Student: A tyrosine flanked by valine and proline marks one loop of the site on our target, the ribosome maturation factor RimM from Anaerococcus.

The target sequence is: MRITVAEVITTHGIKGNVKVKSFSDYEKRFDKGSKVYIGDELLTIEDSFDQKGLKVIKFVEYNDINDSLKLVGKDITIEEEDLGELKEDEFYIYKLIGLDTYSNGQKVGKVKDVISGVYPNDVYVIETTDNKEILLPALKTVIKNVDIANNKIEVDNLRDYE

The starting minibinder, 81 residues long, is: QLNEKQREQRRSQGKATKPGRRIEDLKKHFGDSGDRKVERLRKRLAKKGLDIDDPAAITAKSWESPEELLVYLFYRSLKKQ

Here is the predicted structure of the unmutated complex.
């Protein structure tokens, strides 16, 4: 399965660099030596750096603006198996959607969404078995255990957020 | 070819969540202005017929901004005491 990690927005310079908008939270995604797809073409990242909220990327295979112009508007993708390993307490959001939610040993609902970009906490949206929504802050004291392999997430203090 | 909805779904799959701060960090974030922001939210919810103290009627769609969601969570953290 392909995962989209960036979109090529425009060219950068005349030597084949491109500016991309990143959608990936994996820190090493665009490091030198990383391999990504554009369409069916497998490309190797030669260099990358941040610029004003975008990444500037040089691909080994692209050395001229006339060729890199053809990449503008295209998605940069990877295979799901190449997502990269997150830290112990970090999770890819799409893997959390649909997990059965337990409180005090009882199923109370399922994860409907995780709202990101809300400082200082991300927020879990739990759809209860009676079709209501409960909003939980993504804190270690609230989200107790995430077990993707068993389709399960354990939460505490649900009553404070009911 | 992928349509716009399918592209957006594929773009979201690289996003991650990490452990947030403790409830105490919310209190530091809002500081002295927290009470005013809670009262502003209370009034806006009341205009929609929603009681900030009745969480059963509040959903993810109740918020007009990400800030309102955080103000609500701050308020809920005070009741945890």
């Amino acid at each position: 399965m392909r995962i989209t990690v960036a979109e090529v927005i425009t060219t950068h310079g005349i030597k084949g660099n491109v500016k991309v908008k990143s959608f990936s939270d994996y820190e090493k995604r665009f490091d030198k030596g990383s391999k990504v797809y554009i369409g069916d073409e497998l490309l190797t990242i030669e260099d990358s750096f941040d610029q004003k909220g975008l990444k500037v990327i040089k691909f080994v295979e692209y050395n001229d603006i006339n060729d890199s112009l053809k990449l503008v508007g295209k998605d940069i993708t990877i295979e799901e198996e190449d997502l990269g390993e997150l830290k112990e307490d970090e999770f890819y959001i799409y893997k959390l959607i649909g997990l059965d939610t337990y409180s005090n040993g009882q199923k109370v609902g399922k994860v409907k969404d995780v709202i990101s970009g809300v400082y200082p906490n991300d927020v879990y949206v739990i759809e209860t078995t009676d079709n209501k929504e409960i909003l939980l802050p993504a804190l270690k004291t609230v989200i107790k255990n995430v077990d993707i392999a068993n389709n399960k997430i354990e939460v505490d203090n649900l009553r404070d957020y009911e | 070819q992928l349509n716009e909805k399918q592209r957006e779904q594929r773009r979201s799959q690289g996003k991650a969540t990490k452990p947030g701060r403790r409830i105490e960090d919310l209190k530091k974030h809002f500081g002295d202005s927290g009470d005013r922001k809670v009262e502003r939210l209370r009034k806006r919810l009341a205009k929609k017929g929603l009681d900030i103290d009745d969480p059963a009627a509040i959903t993810a769609k109740s918020w007009e901004s990400p800030e309102e969601l955080l103000v609500y969570l701050f308020y809920r953290s005070l009741k945890k005491q």

How does the binder meet that tyrosine?

Tutor: Target Y119 lies against binder H29 and L70, from helices 2 and 4. Elsewhere, the binder's helix 1 meets the target's first strand, and the loop after it makes a run of backbone hydrogen bonds. These structures are computed, not measured, and every verdict on binding is a prediction drawn from a modeled interface score.

Student: Take the start as the reference. Binder G14 shares a backbone hydrogen bond with target D25, while binder R76 grazes target D160, Y161 and E162. What does G14F+R76K do?

Tutor: That variant is inferior by the score and has no reliable pose. A phenyl ring may crowd the loop where glycine fits, but the two changes cannot be judged separately.

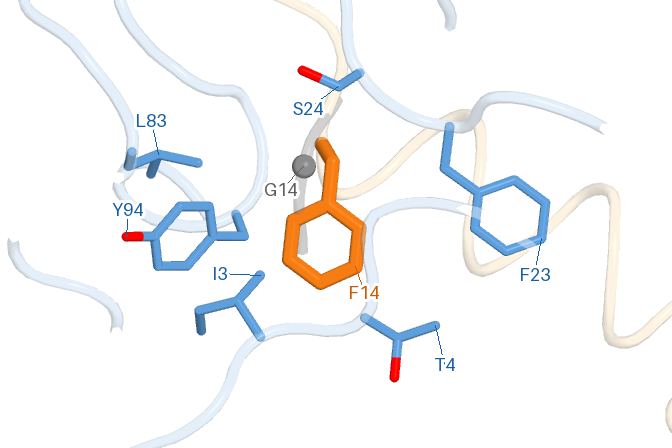
G14F is shown with the old residue in gray, the new side chain in orange, and target residues including F23, S24 and Y94 in blue. The close-ups each come from a single predicted structure, whose polar contacts are dashed; some don't hold up in repeat predictions, and the text doesn't count them.

Student: In the binder's loops, R22 brushes target L139, and A60 brushes target V125, E133 and L135. How about R22M+A60I?

Tutor: It is probably inferior by the score. Its placement is uncertain, and those faint contacts offer no explanation.

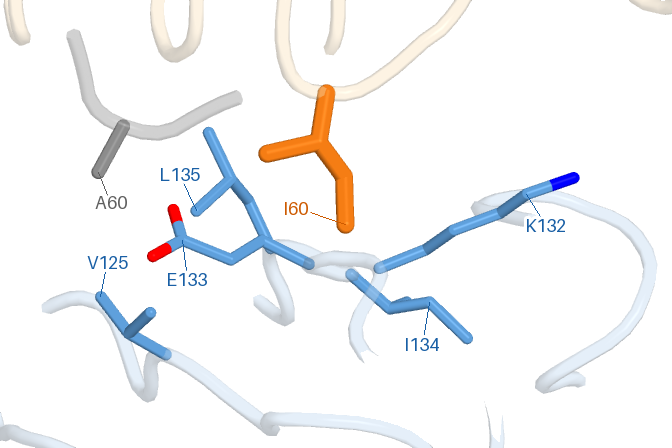
A60I is overlaid on the reference pose near target V125, E133 and L135.

Student: A16L+R22V also alters that arginine. Binder A16 rests against target D25, L86 and Y92, and its backbone bonds to D25. What happens?

Tutor: By the score, this one is far inferior. No dependable pose emerges. Leucine may be too large for the alanine's niche, though losing R22 could also matter.

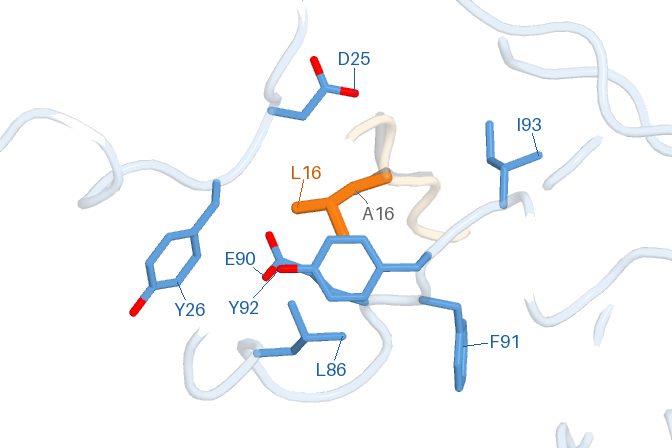
A16L appears among target D25, L86, E90 and Y92.

Student: Binder R11, in helix 1, lies against target T4 and F23 and forms salt bridges with E7 and D75. What about R11V?

Tutor: The variant is inferior by the score, with no trustworthy placement. Valine is short and uncharged, so it presumably forfeits both salt bridges.

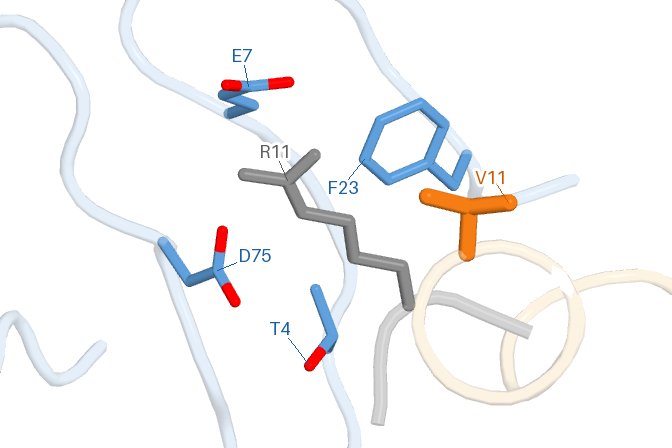
R11V is drawn with target T4, E7, F23 and D75.

Student: Binder K80, in helix 4, only just reaches target D160. And K80H?

Tutor: It is about level with the reference by the score, so it is not kept. Histidine settles against D160, binder L73 adds contact with target V123 and L135, and binder S77 hydrogen-bonds to target Y161. Extra contacts do not guarantee stronger predicted binding.

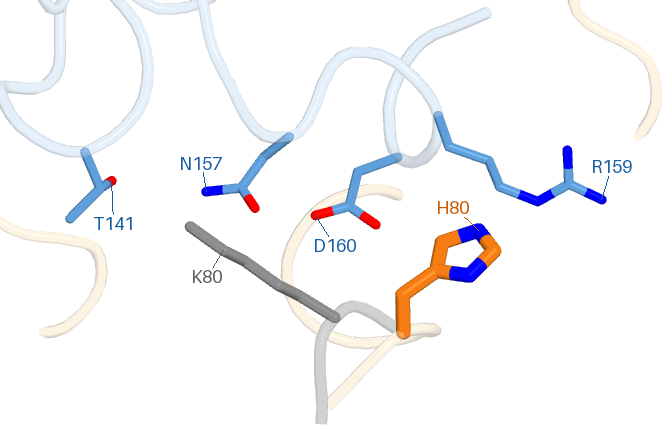
K80H sits beside target N157, R159 and D160.

Student: Binder K15 pairs its loop backbone with that of target I93. How does K15V fare?

Tutor: It comes out inferior by the score, and its pose is unresolved. Valine branches close to the main chain, which might disturb the shape needed for that hydrogen bond.

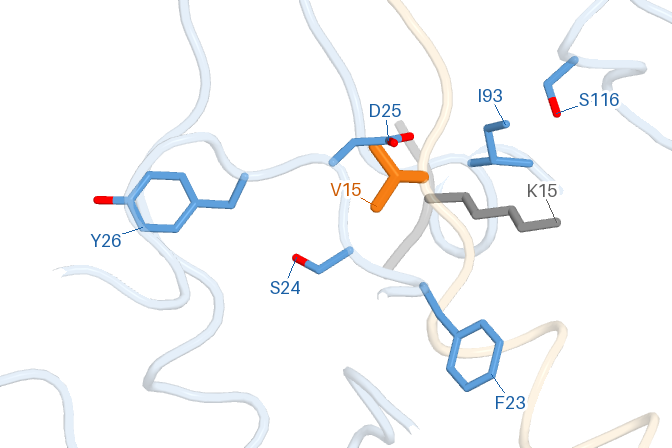
K15V is overlaid on the reference pose near target F23, D25 and I93.

Student: In helix 4, binder L73 leans on target P137 and Y161. What comes of L73A?

Tutor: This variant is far superior by the score and becomes the reference. Alanine still touches both partners. The binder's loop also adjusts: T17 gains a hydrogen bond to the backbone of target F91 and loses one to target D122, which now bonds to the backbone of binder K18. A small, helix-favoring residue may let helix 4 sit more comfortably.

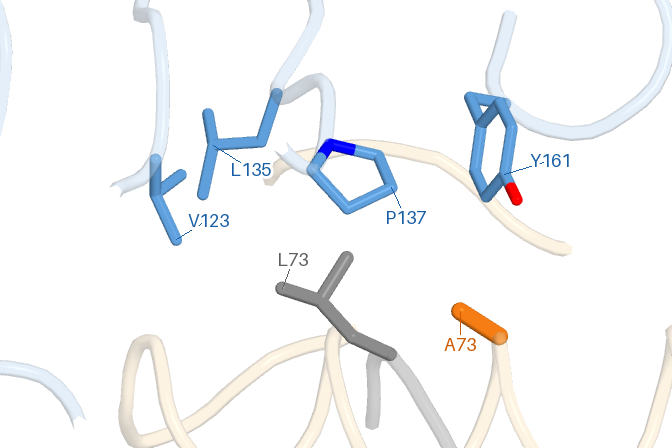
L73A faces target V123, L135, P137 and Y161.

Student: Binder R7, in helix 1, has only a glancing contact with target D75. What does R7A give?

Tutor: A far inferior result by the score. Alanine has no lasting contact with the target. Arginine's attraction to the acidic patch may count for more than its slight contact suggests.

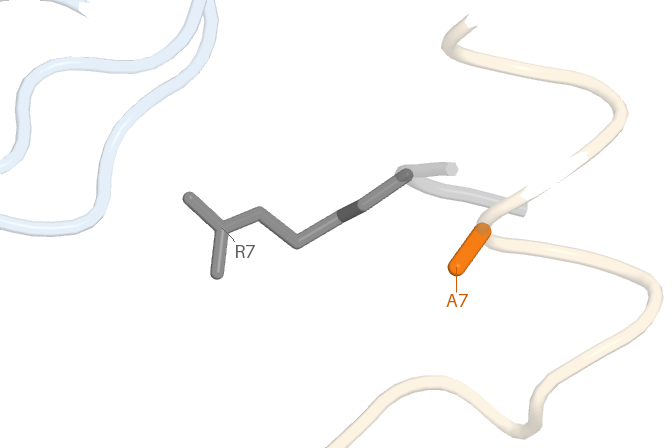
R7A is shown with no target residue near enough to draw.

Student: Binder P66, in helix 4, nestles against target I115, V118 and V123. And P66I?

Tutor: By the score it is far inferior, and it cannot be placed reliably. Both residues are nonpolar, so proline's compact ring or its restraint on the backbone is probably what matters.

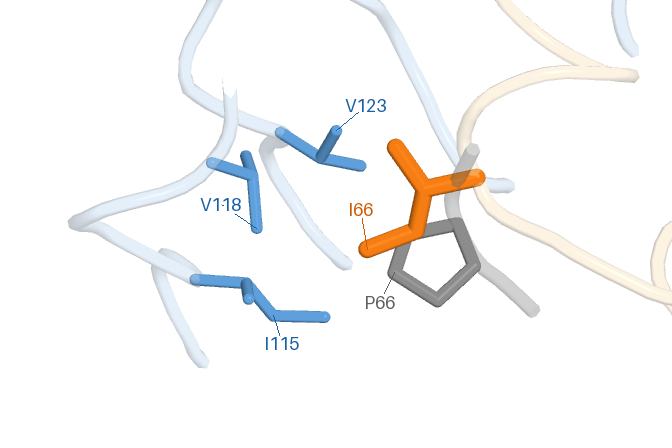
P66I appears with target I115, V118 and V123.

Student: Back at binder R7, beside target D75, what about R7D?

Tutor: That is far inferior by the score, with no convincing pose. Aspartate would be expected to repel D75. Since neutral alanine also does badly, the position seems to need arginine's charge or reach.

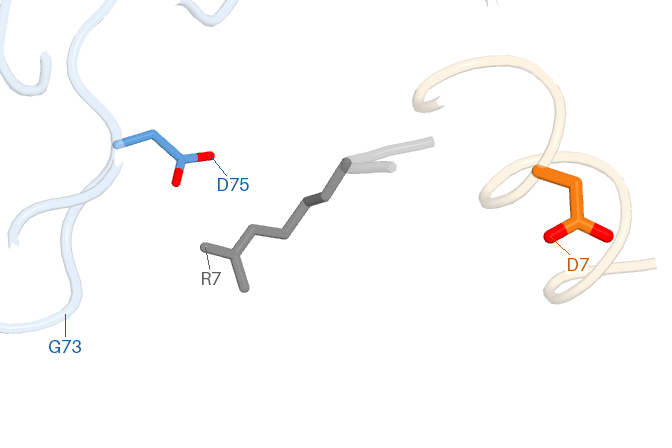
R7D is overlaid on the reference pose near target G73 and D75.

Student: Binder Q13, in helix 1, touches target I3 and Y94. How does Q13M compare?

Tutor: It is superior by the score, so the reference now carries L73A+Q13M. Methionine keeps both partners and adds target M1, while binder R10 meets target R2. A flexible nonpolar chain likely suits this greasy patch better than an amide.

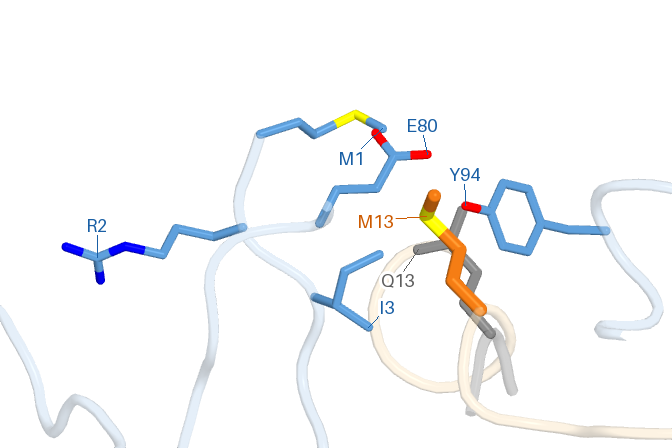
Q13M lies near target M1, I3 and Y94.

Student: Besides touching target R2, binder R10 shares a backbone bond with target T4, and binder R11 bridges to target E7 and D75. What about R10E+R11K?

Tutor: The pair is inferior by the score. E10 keeps the backbone bond but leaves R2, and K11 touches target T4 and F23 without either salt bridge. Lysine may not span two carboxylates as arginine can, though the added negative charge could contribute too.

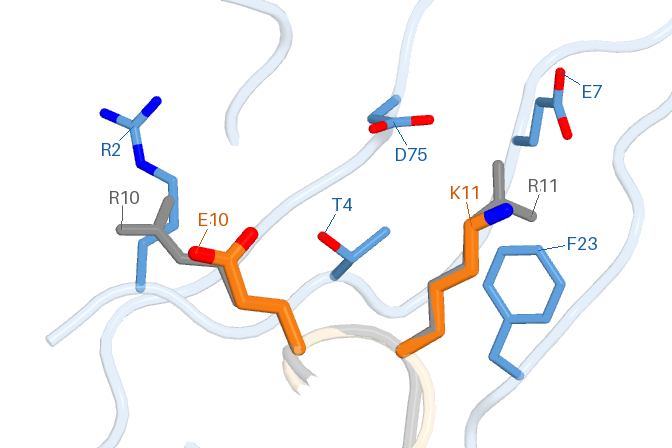
R10E+R11K is drawn with target R2, T4, E7, F23 and D75.

Student: The reference still has binder R11 and both its salt bridges. What does R11V do in this background?

Tutor: Here it is far inferior by the score. The binder shifts, putting V11 against target F91, V114 and D122, and binder T17 and K18 lose hydrogen bonds. This suggests that the arginine helps hold the whole interface in register.

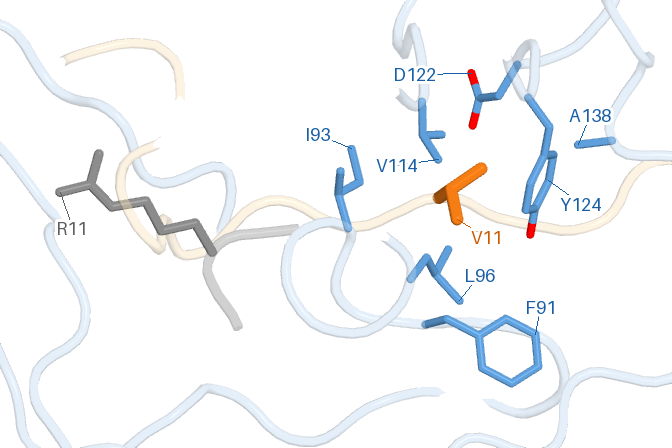
R11V is shown in overlay near target F91, V114 and D122.

Student: Binder A73 contacts target P137 and Y161. What follows from A73P?

Tutor: The variant is far inferior by the score. Proline keeps no stable target contact, and binder P66 loses target I115. It probably distorts helix 4, so the preference here seems to be for a small residue that also supports a helix.

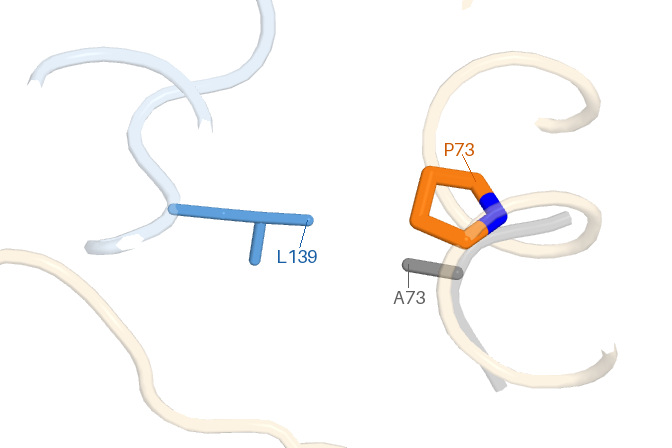
A73P is shown in overlay with target L139.

Student: Binder K15 touches target F23 and bonds to the backbone of I93, while binder T17 bonds to the backbone of target F91. How about K15Y+T17Y?

Tutor: Far inferior by the score, and without a settled pose. Two bulky rings may keep the loop from approaching the target's backbone, but neither change is isolated.

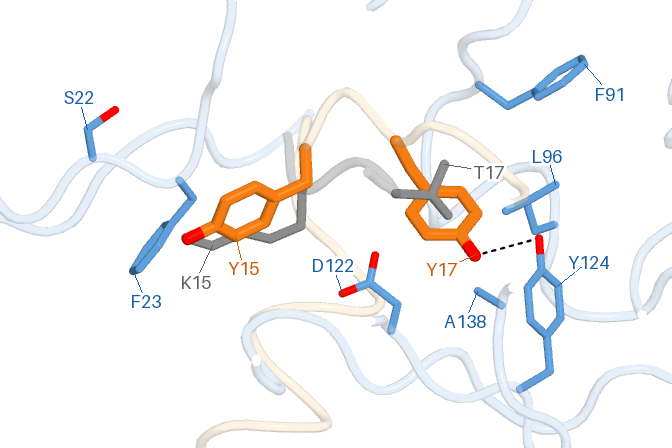
K15Y+T17Y appears among target F23, F91, D122 and Y124.

Student: Binder R21, in the loop, touches target P120 and N121 and hydrogen-bonds to the backbones of P120, A138 and K140. Binder L69, in helix 4, contacts target V123, L135, L136, P137 and Y161. What does R21G+L69A do?

Tutor: It is superior by the score, and both changes join the reference. G21 retains just the backbone bond to K140, and A69 touches target I115 instead. Binder T17 gains contact with target I93 and V114, although some loop hydrogen bonds disappear. Less bulk may let the loop and helix settle better, but neither change can take the credit alone.

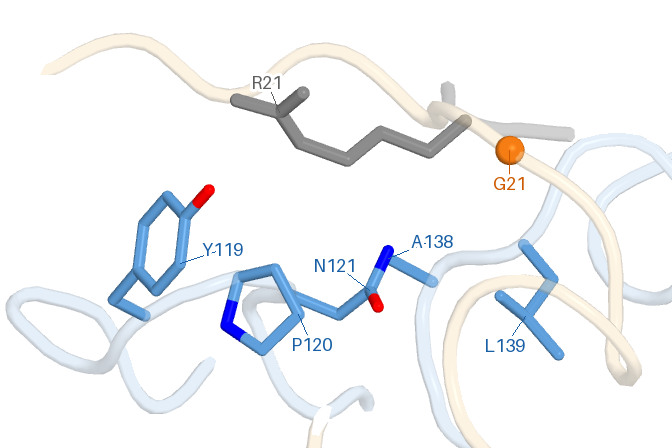
R21G is drawn with target Y119, P120, N121 and A138.

Student: Binder I23, in helix 2, rests on target L139. And I23Y?

Tutor: By the score, that is far inferior. Tyrosine still touches L139, but binder R7 loses a salt bridge to target D75, and binder R10 and R11 lose contacts with target T4. Despite new contacts around binder M13 to K15, the larger ring may push the binder out of alignment.

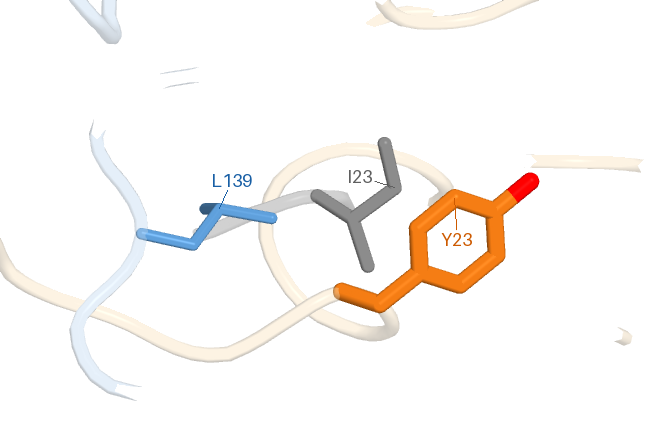
I23Y sits beside target L139.

Student: Binder P55, in a loop, skims target E162. What about P55L?

Tutor: It ranks far inferior by the score. Leucine makes fuller contact with E162, which does not explain the drop. Proline may be needed to shape the binder's own loop.

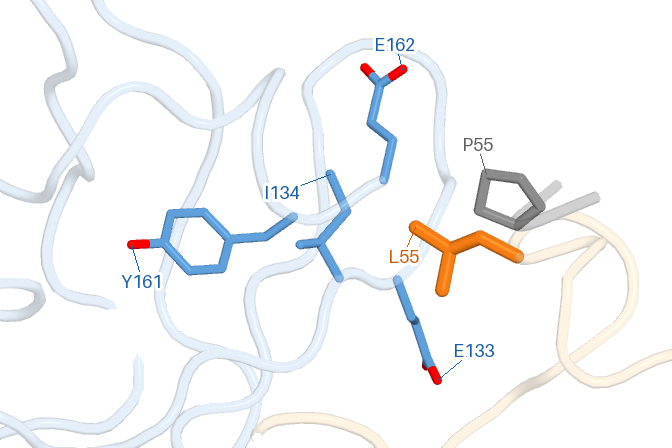
P55L appears with target E133, I134, Y161 and E162.

Student: Which design stands highest, and what does this target want?

Tutor: The best carries Q13M+R21G+L69A+L73A. It is far superior to the start by the score, with a confidently predicted interface.

Its sequence is: QLNEKQREQRRSMGKATKPGGRIEDLKKHFGDSGDRKVERLRKRLAKKGLDIDDPAAITAKSWESPEEALVYAFYRSLKKQ

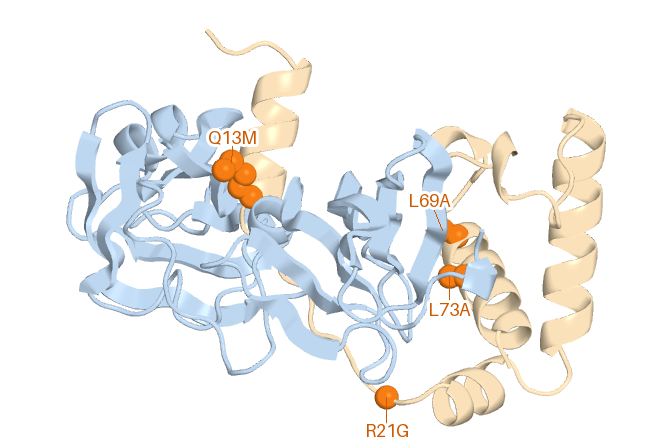
The whole complex shows the target in pale blue and the binder in pale orange, with orange spheres marking Q13M+R21G+L69A+L73A.

Tutor: In the binder's helix 1, the predictions favor arginines at 7 and 11, facing the acidic patch of target E7 and D75, and methionine at 13 against target M1, I3 and Y94. They favor a loop that lays its backbone along target D25, I93, F91, A138 and K140, keeping binder K15 and compact residues at 14, 16 and 17.

In helix 2, they favor I23 on target L139, with binder L26 and H29 covering target P120 and Y119. Helix 4 does best with P66 and A73 against the nonpolar surface around target V118, V123 and P137, while binder A69 and G21 are supported only as a pair.

The predictions argue against removing the charge at binder positions 7 and 11, adding bulk to the backbone-bonded loop or position 23, placing proline at 73, and swapping the prolines at 55 and 66 for larger aliphatic residues.